Interviewer: The target, a flavin reductase family protein from Pseudomonadota, is: MSLDTRDFRRALGTFATGVTVVTSRGPGGEPLGVTANSFNSVSLDPPLVLFSLDRGAYSLKAFEAAGVFAINILSERQRHLSEGFARSRSDKWRNVAYEVWDTGAPILTDSLASFECLTHSTHDGGDHVIFVGRVQRLRYSEEGLPLLYFRGGYCALGQTE

The starting nanobody is: QVQLVESGGGSVQPGESLRLSCQASGRSISDDDMAWYRQAPGKQRELVARINFFDGTDYGDSAWGRFTISRDNTRNTVYLQMTSLNVEDTAVYYCNGDEWKSDGPSGLDDYWGRGTQVTVSS

Computed backbone of the complex, before any changes:
């Protein structure tokens, strides 16, 4: 009945993903950000996307209370942002360029795409919380290549066919 | 509760080799991404090498082609084999572990050793 946790993690790792930095605004107006590869589309009408956040994240309560977030899809040149927002450090935002749109959530410059969301709903995901966002505003680049993540490593998009 | 103890540092001459070891206790490293970082005086800490949960490896620019990370899960130990050392490799070398999670490259639960000094001088 019980799954082997190592087998489960290895199986999950076979699903190649992009990488995002999910941003929001804290109760004092401070910027929040966390690296995630759990982004997915949900719906076109209404326009919904999702991500999940580990319940151990110190910023979880702030993300829940904010009621807004933005998803910033990283380009291959933005691995440093992925690594910077993946760690629990007080200097995450040092030297990070961003703008602010309608919600106060940071919109990272030069991202491949950004989705500015109102939090639509949250759901229990076991050791994670699932956030569903209703997209209010977006931006995307017609150029650039994605930062990819596969079997625990960053990789680049190969030749397209 | 997790403890990382680095060893194998010391003083060597340019061109020589050195092998660092990182012994872990309180947690199995087979479940984690393990890495070596280094910090020279007045410089920012930089990644030297990483070996992930899937045994994939990644190297910093200064280490490429000269250093090799490996691990022995049965001994709960991570190694850094350094060859062709030069003066610019002088630094404190730190072992780092980070629990792999399903939400990707998140470092929420990382842990560090206290470091071991490597000095390369003629």
């Amino acid at each position: 009945m019980s799954l082997d946790t190592r087998d489960f993690r290895r199986a999950l790792g076979t699903f190649a993903t992009g990488v995002t930095v999910v941003t929001s605004r804290g109760p004092g107006g401070e910027p929040l950000g966390v690296t995630a590869n759990s982004f997915n589309s949900v719906s076109l009408d209404p326009p919904l996307v999702l991500f999940s956040l580990d319940r151990g994240a110190y910023s979880l309560k702030a993300f829940e209370a904010a009621g807004v977030f933005a998803i910033n899809i990283l380009s291959e040149r933005q691995r440093h942002l992925s690594e910077g927002f993946a760690r629990s450090r007080s200097d995450k935002w040092r030297n990070v360029a961003y703008e602010v749109w309608d919600t106060g959530a940071p919109i990272l410059t030069d991202s491949l795409a950004s989705f500015e969301c109102l939090t639509h709903s949250t759901h229990d995901g076991g050791d994670h919380v699932i956030f569903v966002g209703r997209v209010q505003r977006l931006r995307y680049s017609e150029e650039g290549l994605p930062l990819l993540y596969f079997r625990g490593g960053y990789c680049a998009l190969g030749q397209t066919e | 509760q997790v403890q990382l103890v680095e060893s194998g540092g010391g003083s060597v001459q340019p061109g020589e080799s050195l092998r660092l070891s990182c012994q872990a206790s309180g947690r199995s490293i087979s479940d984690d991404d393990m890495a070596w970082y280094r910090q020279a005086p007045g410089k920012q800490r930089e990644l030297v090498a990483r070996i992930n949960f899937f045994d994939g490896t990644d190297y910093g620019d200064s280490a490429w082609g000269r250093f090799t990370i490996s691990r022995d899960n049965t001994r709960n130990t991570v190694y850094l084999q350094m060859t062709s050392l030069n003066v610019e490799d002088t630094a404190v070398y730190y072992c780092n572990g980070d629990e792999w999670k399903s939400d990707g490259p998140s470092g929420l639960d990382d842990y560090w050793g206290r470091g071991t000094q490597v000095t390369v001088s003629s």

Where do they meet?

Designer: At an arginine-rich site. Numbering each chain sequentially, the binder's CDR1 and CDR2 loops face target R6, R9, R10 and R79, while CDR3 reaches target Y149, Y154 and R87. All structures and outcomes here are computed predictions about the interface, not measurements.

Interviewer: The start is our baseline. What does D31E+F54V+W100Y do?

Designer: Binder D31 salt-bridges target R6, F54 lies against target R9, R10 and G152, and W100 touches R9. Computed binding goes down. The variant's placement is uncertain, so the cause is too.

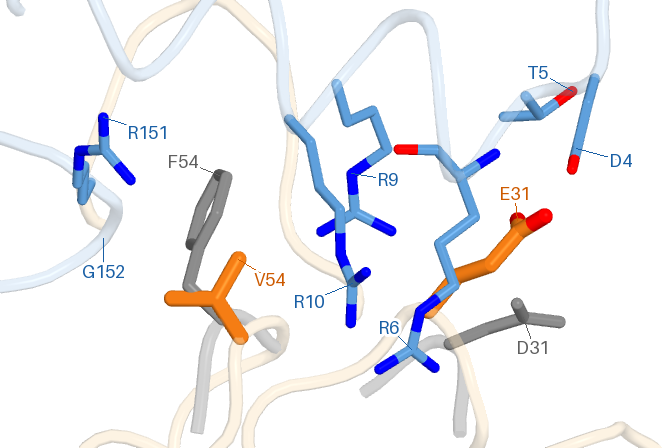
D31E and F54V near target R6, R9 and R10, with old side chains gray, new ones orange and target residues blue. These views use one predicted model apiece and draw its polar contacts as dashes; the description keeps to bonds found in a majority of the models.

Interviewer: And F54Q+G107D?

Designer: Besides F54, this changes G107, whose backbone hydrogen-bonds to target A86. Computed binding goes down, with no reliable structure to say why.

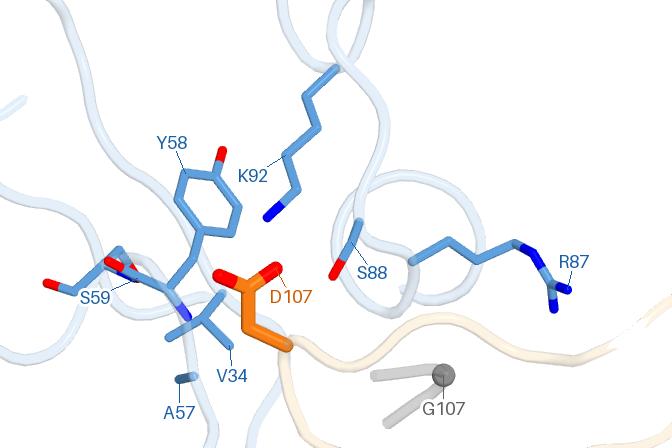
G107D, laid onto the earlier pose, near target A57 and R87.

Interviewer: What about S30I+F54M?

Designer: S30 hydrogen-bonds to target R6, close to F54's patch. Again computed binding goes down. Isoleucine lacks serine's hydroxyl, which may matter, but the new contacts are uncertain.

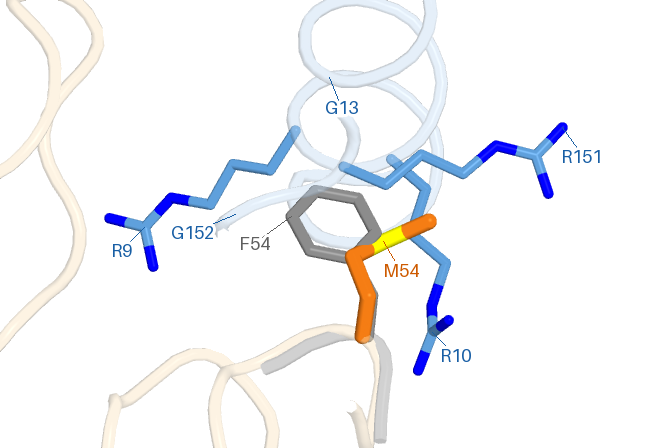
F54M beside target R9, R10 and G152.

Interviewer: How does P105N+G107S fare?

Designer: P105 rests against target T35, Y149 and Y154, and G107 bonds to target A86. Computed binding goes down. The pose is unclear, though polar asparagine may suit those aromatic rings less than proline does.

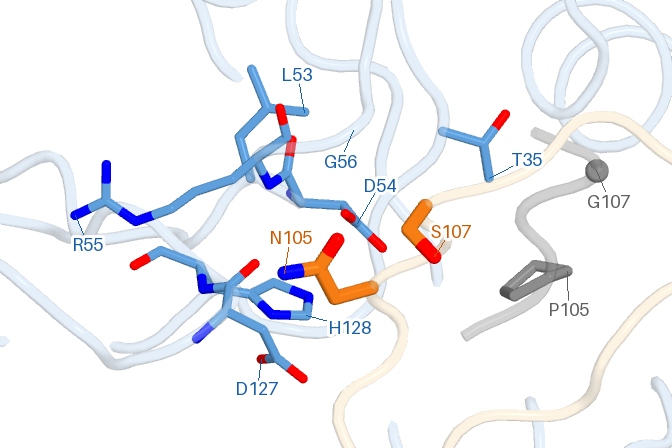
P105N and G107S, laid onto the earlier pose, near target T35 and D54.

Interviewer: And N52T+D58Q?

Designer: N52 hydrogen-bonds to the target backbone at R151 and G152, and D58 pairs with target R79. Computed binding goes down, perhaps from losing that charge pair, though no dependable pose shows it.

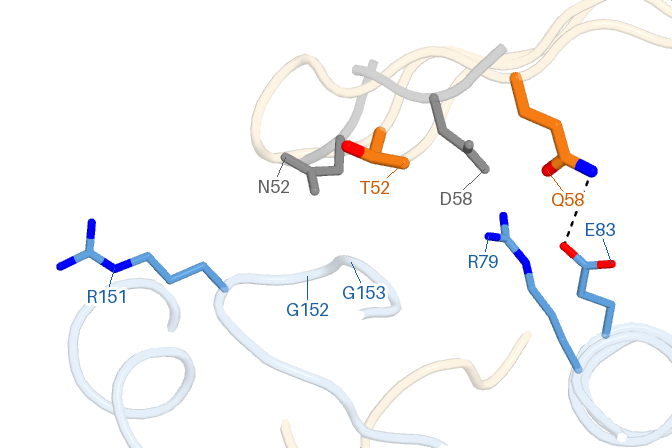
N52T and D58Q near target R79, E83 and G152.

Interviewer: What happens with R50Y+D110F?

Designer: R50 salt-bridges target E83, and D110 target R87. Computed binding goes down. The geometry is unresolved, but neutral aromatics cannot keep either bridge, a plausible cost.

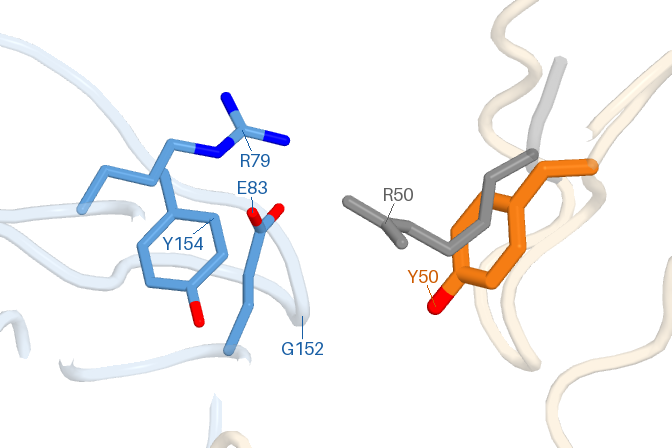
R50Y near target R79 and E83.

Interviewer: And F54M+D103I?

Designer: F54 lies by target R9 and R10, while D103 hydrogen-bonds to target N37 and H128, near the like-charged target D54. Computed binding stays about level, with no trustworthy pose, and the baseline stands. Either F54M costs little or D103I offsets it.

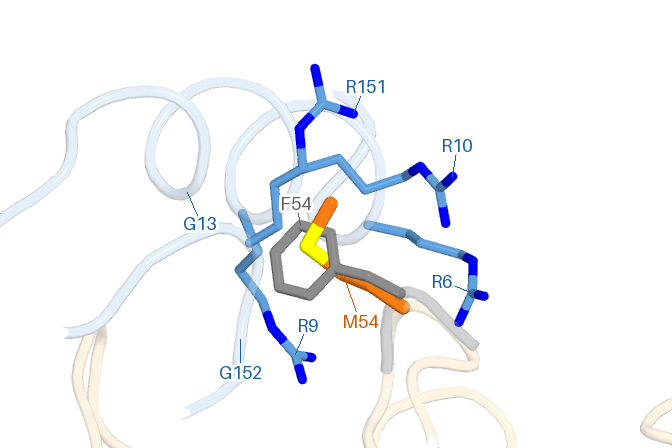
F54M among target R6, R9 and R10.

Interviewer: What of D31A+W100F+G107R?

Designer: D31 pairs with target R6, W100 leans on target R9, and G107 bonds to target A86. Computed binding goes up, making this the baseline. A31 gives up the salt bridge but touches target T5, and F100 still meets R9. R107 keeps the backbone bond and lies against target A86 and R87, despite the latter's like charge. Added packing may help, but no edit is isolated.

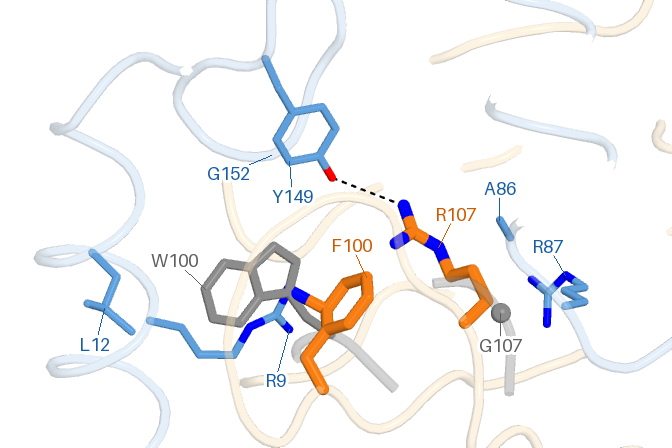
G107R and W100F with target R9, A86 and R87.

Interviewer: From there, A31E+P105V?

Designer: A31 touches target T5, and P105 nestles among target T35, N37, Y149 and Y154. Computed binding goes down sharply. No pose is reliable, but proline's ring may be needed to shape the loop.

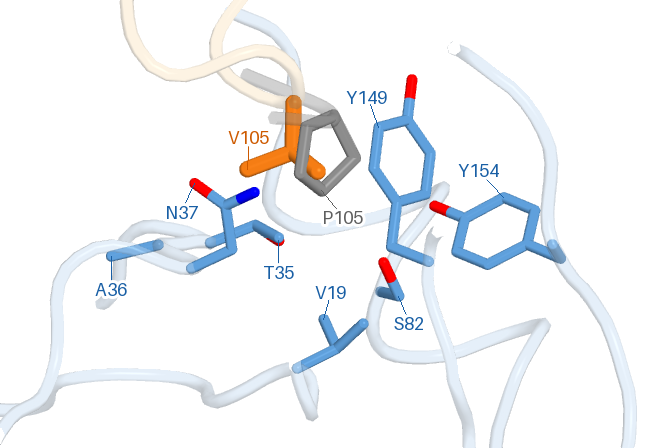
P105V among target N37, Y149 and Y154.

Interviewer: And G104H+S106L?

Designer: G104's backbone bonds to target Y149, while S106 only grazes target T35 and A86. Computed binding goes down a long way. Larger side chains might crowd this turn, though their placement is unknown.

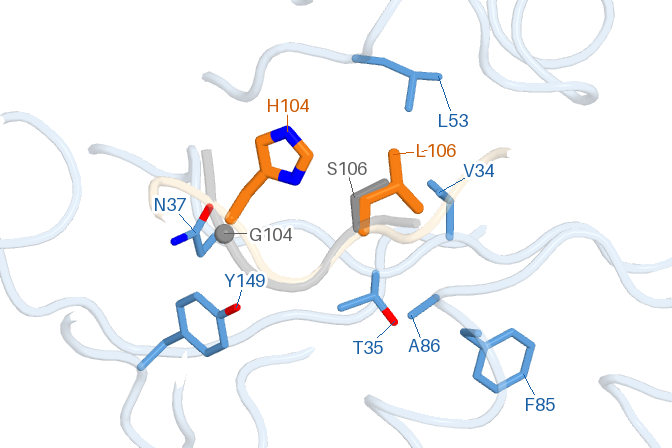
S106L and G104H near target T35, A86 and Y149.

Interviewer: What does S102G+D110E do?

Designer: S102 hydrogen-bonds to target H128, and D110 salt-bridges target R87. Computed binding goes up, and both edits join the baseline. G102 has no lasting target contact, while E110 keeps the bridge and also rests against R87. Glutamate's reach or glycine's flexibility could be responsible.

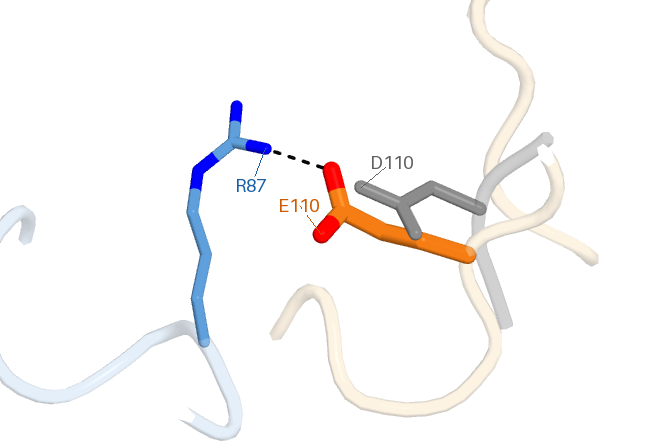
D110E beside target R87.

Interviewer: How about D33N+F100I?

Designer: D33 salt-bridges target R9, and F100 touches target T5, R9 and L12. Computed binding goes down steeply. N33 makes no stable contact, I100 holds only R9, adding a backbone bond, and binder A31 loses target T5 and R6. Lost charge pairing and thinner packing may both contribute.

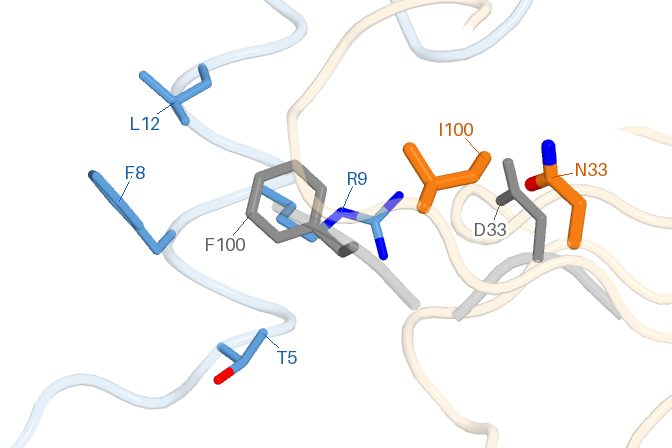
F100I and D33N near target T5, R9 and L12.

Interviewer: And the trial of F54D+L108V?

Designer: Binder F54 now touches target R10 and R151, and L108 meets target D54, A57 and R87. Computed binding goes up, giving a new baseline. The binder's D54 salt-bridges target R6 and R10, while V108 sits against target D54, G56 and A57. An acid plausibly suits those arginines in a way valine, glutamine and methionine cannot, though L108V may share the credit.

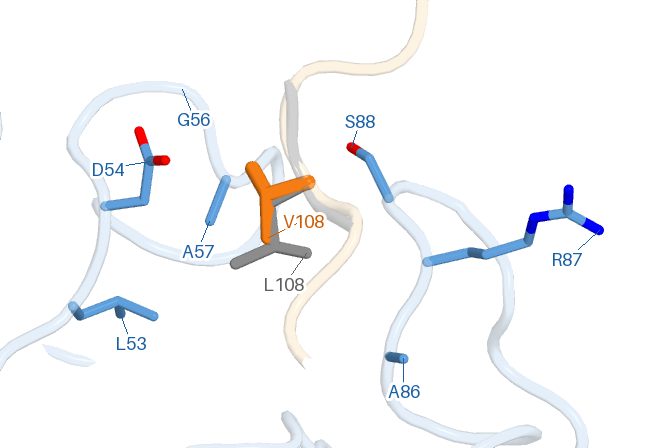
L108V near target D54, G56 and A57.

Interviewer: What about D32W+D58E?

Designer: In this baseline D32 only brushes target R9, and D58 scarcely reaches target R79. Computed binding goes up, and both edits are kept. W32 finds no consistent partner, but E58 salt-bridges R79, probably through its extra length. Binder D55 gains a bridge to target R6, while binder D33 and R50 lose theirs, so the cause may be distributed.

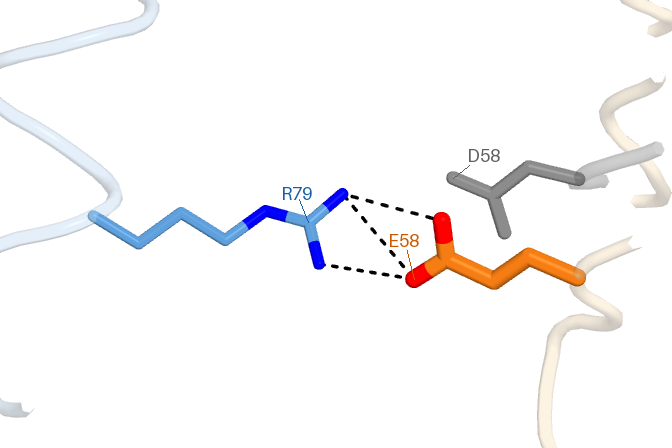
D58E beside target R79.

Interviewer: And F53Y+P105L?

Designer: F53 lies against target R9, R10 and G152, and P105 against target V19, N37, Y149 and Y154. Computed binding goes down heavily. Without a credible pose, the lost proline is only a suspect.

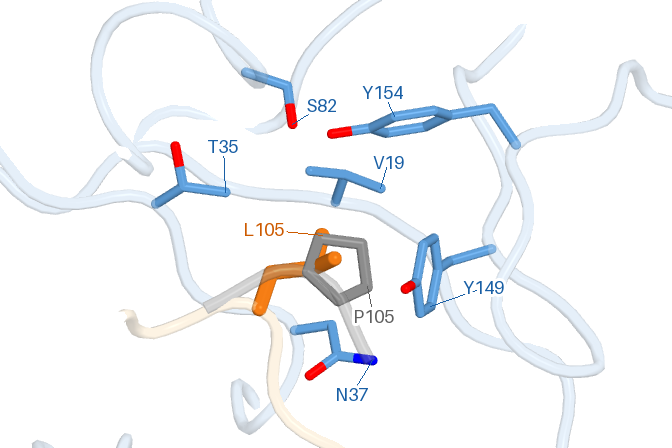
P105L among target V19, Y149 and Y154.

Interviewer: How does G104I+V108M do?

Designer: G104 lightly touches target R9, N37 and Y149, while V108 now contacts target A86 and R87. Computed binding goes down markedly. The contacts are too uncertain to explain it, though the turn may need glycine's backbone freedom.

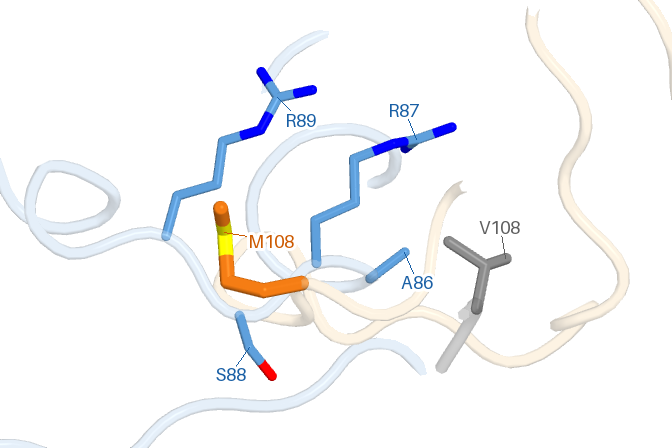
V108M, laid onto the earlier pose, near target A86 and R87.

Interviewer: Which design is best overall?

Designer: The baseline carrying D31A+D32W+F54D+D58E+W100F+S102G+G107R+L108V+D110E. Its computed binding is far above the start's, and its interface is confidently predicted.

Its sequence is: QVQLVESGGGSVQPGESLRLSCQASGRSISAWDMAWYRQAPGKQRELVARINFDDGTEYGDSAWGRFTISRDNTRNTVYLQMTSLNVEDTAVYYCNGDEFKGDGPSRVDEYWGRGTQVTVSS

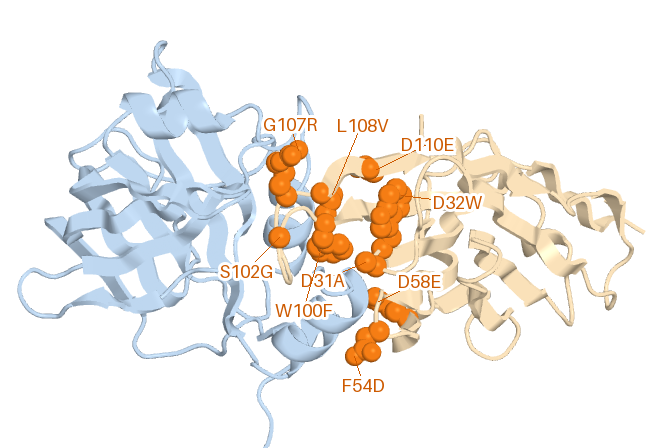
The whole final complex, target pale blue and binder pale orange, with side chains that differ from the start as orange spheres.

Interviewer: So what does this target want from a binder?

Designer: The predictions favor acids facing its arginines: binder D54 at target R10, D55 at R6, E58 at R79, D103 at R9, D98 at R87, and E110 at R87 and R89. Binder R107 supplies the reverse pairing with target D54.

They also favor close packing: small A31 against target T5 and R6, aromatic F53 and F100 along target R9, P105 against target Y149 and Y154, and V108 against target A86 and R87.

They disfavor replacing binder P105, enlarging G104, or removing the charge at binder 33, 58 or 110. Nor does an acid help everywhere, since both trials with binder E31 lower computed binding. Every trial combines edits, so these preferences for single positions remain inferences.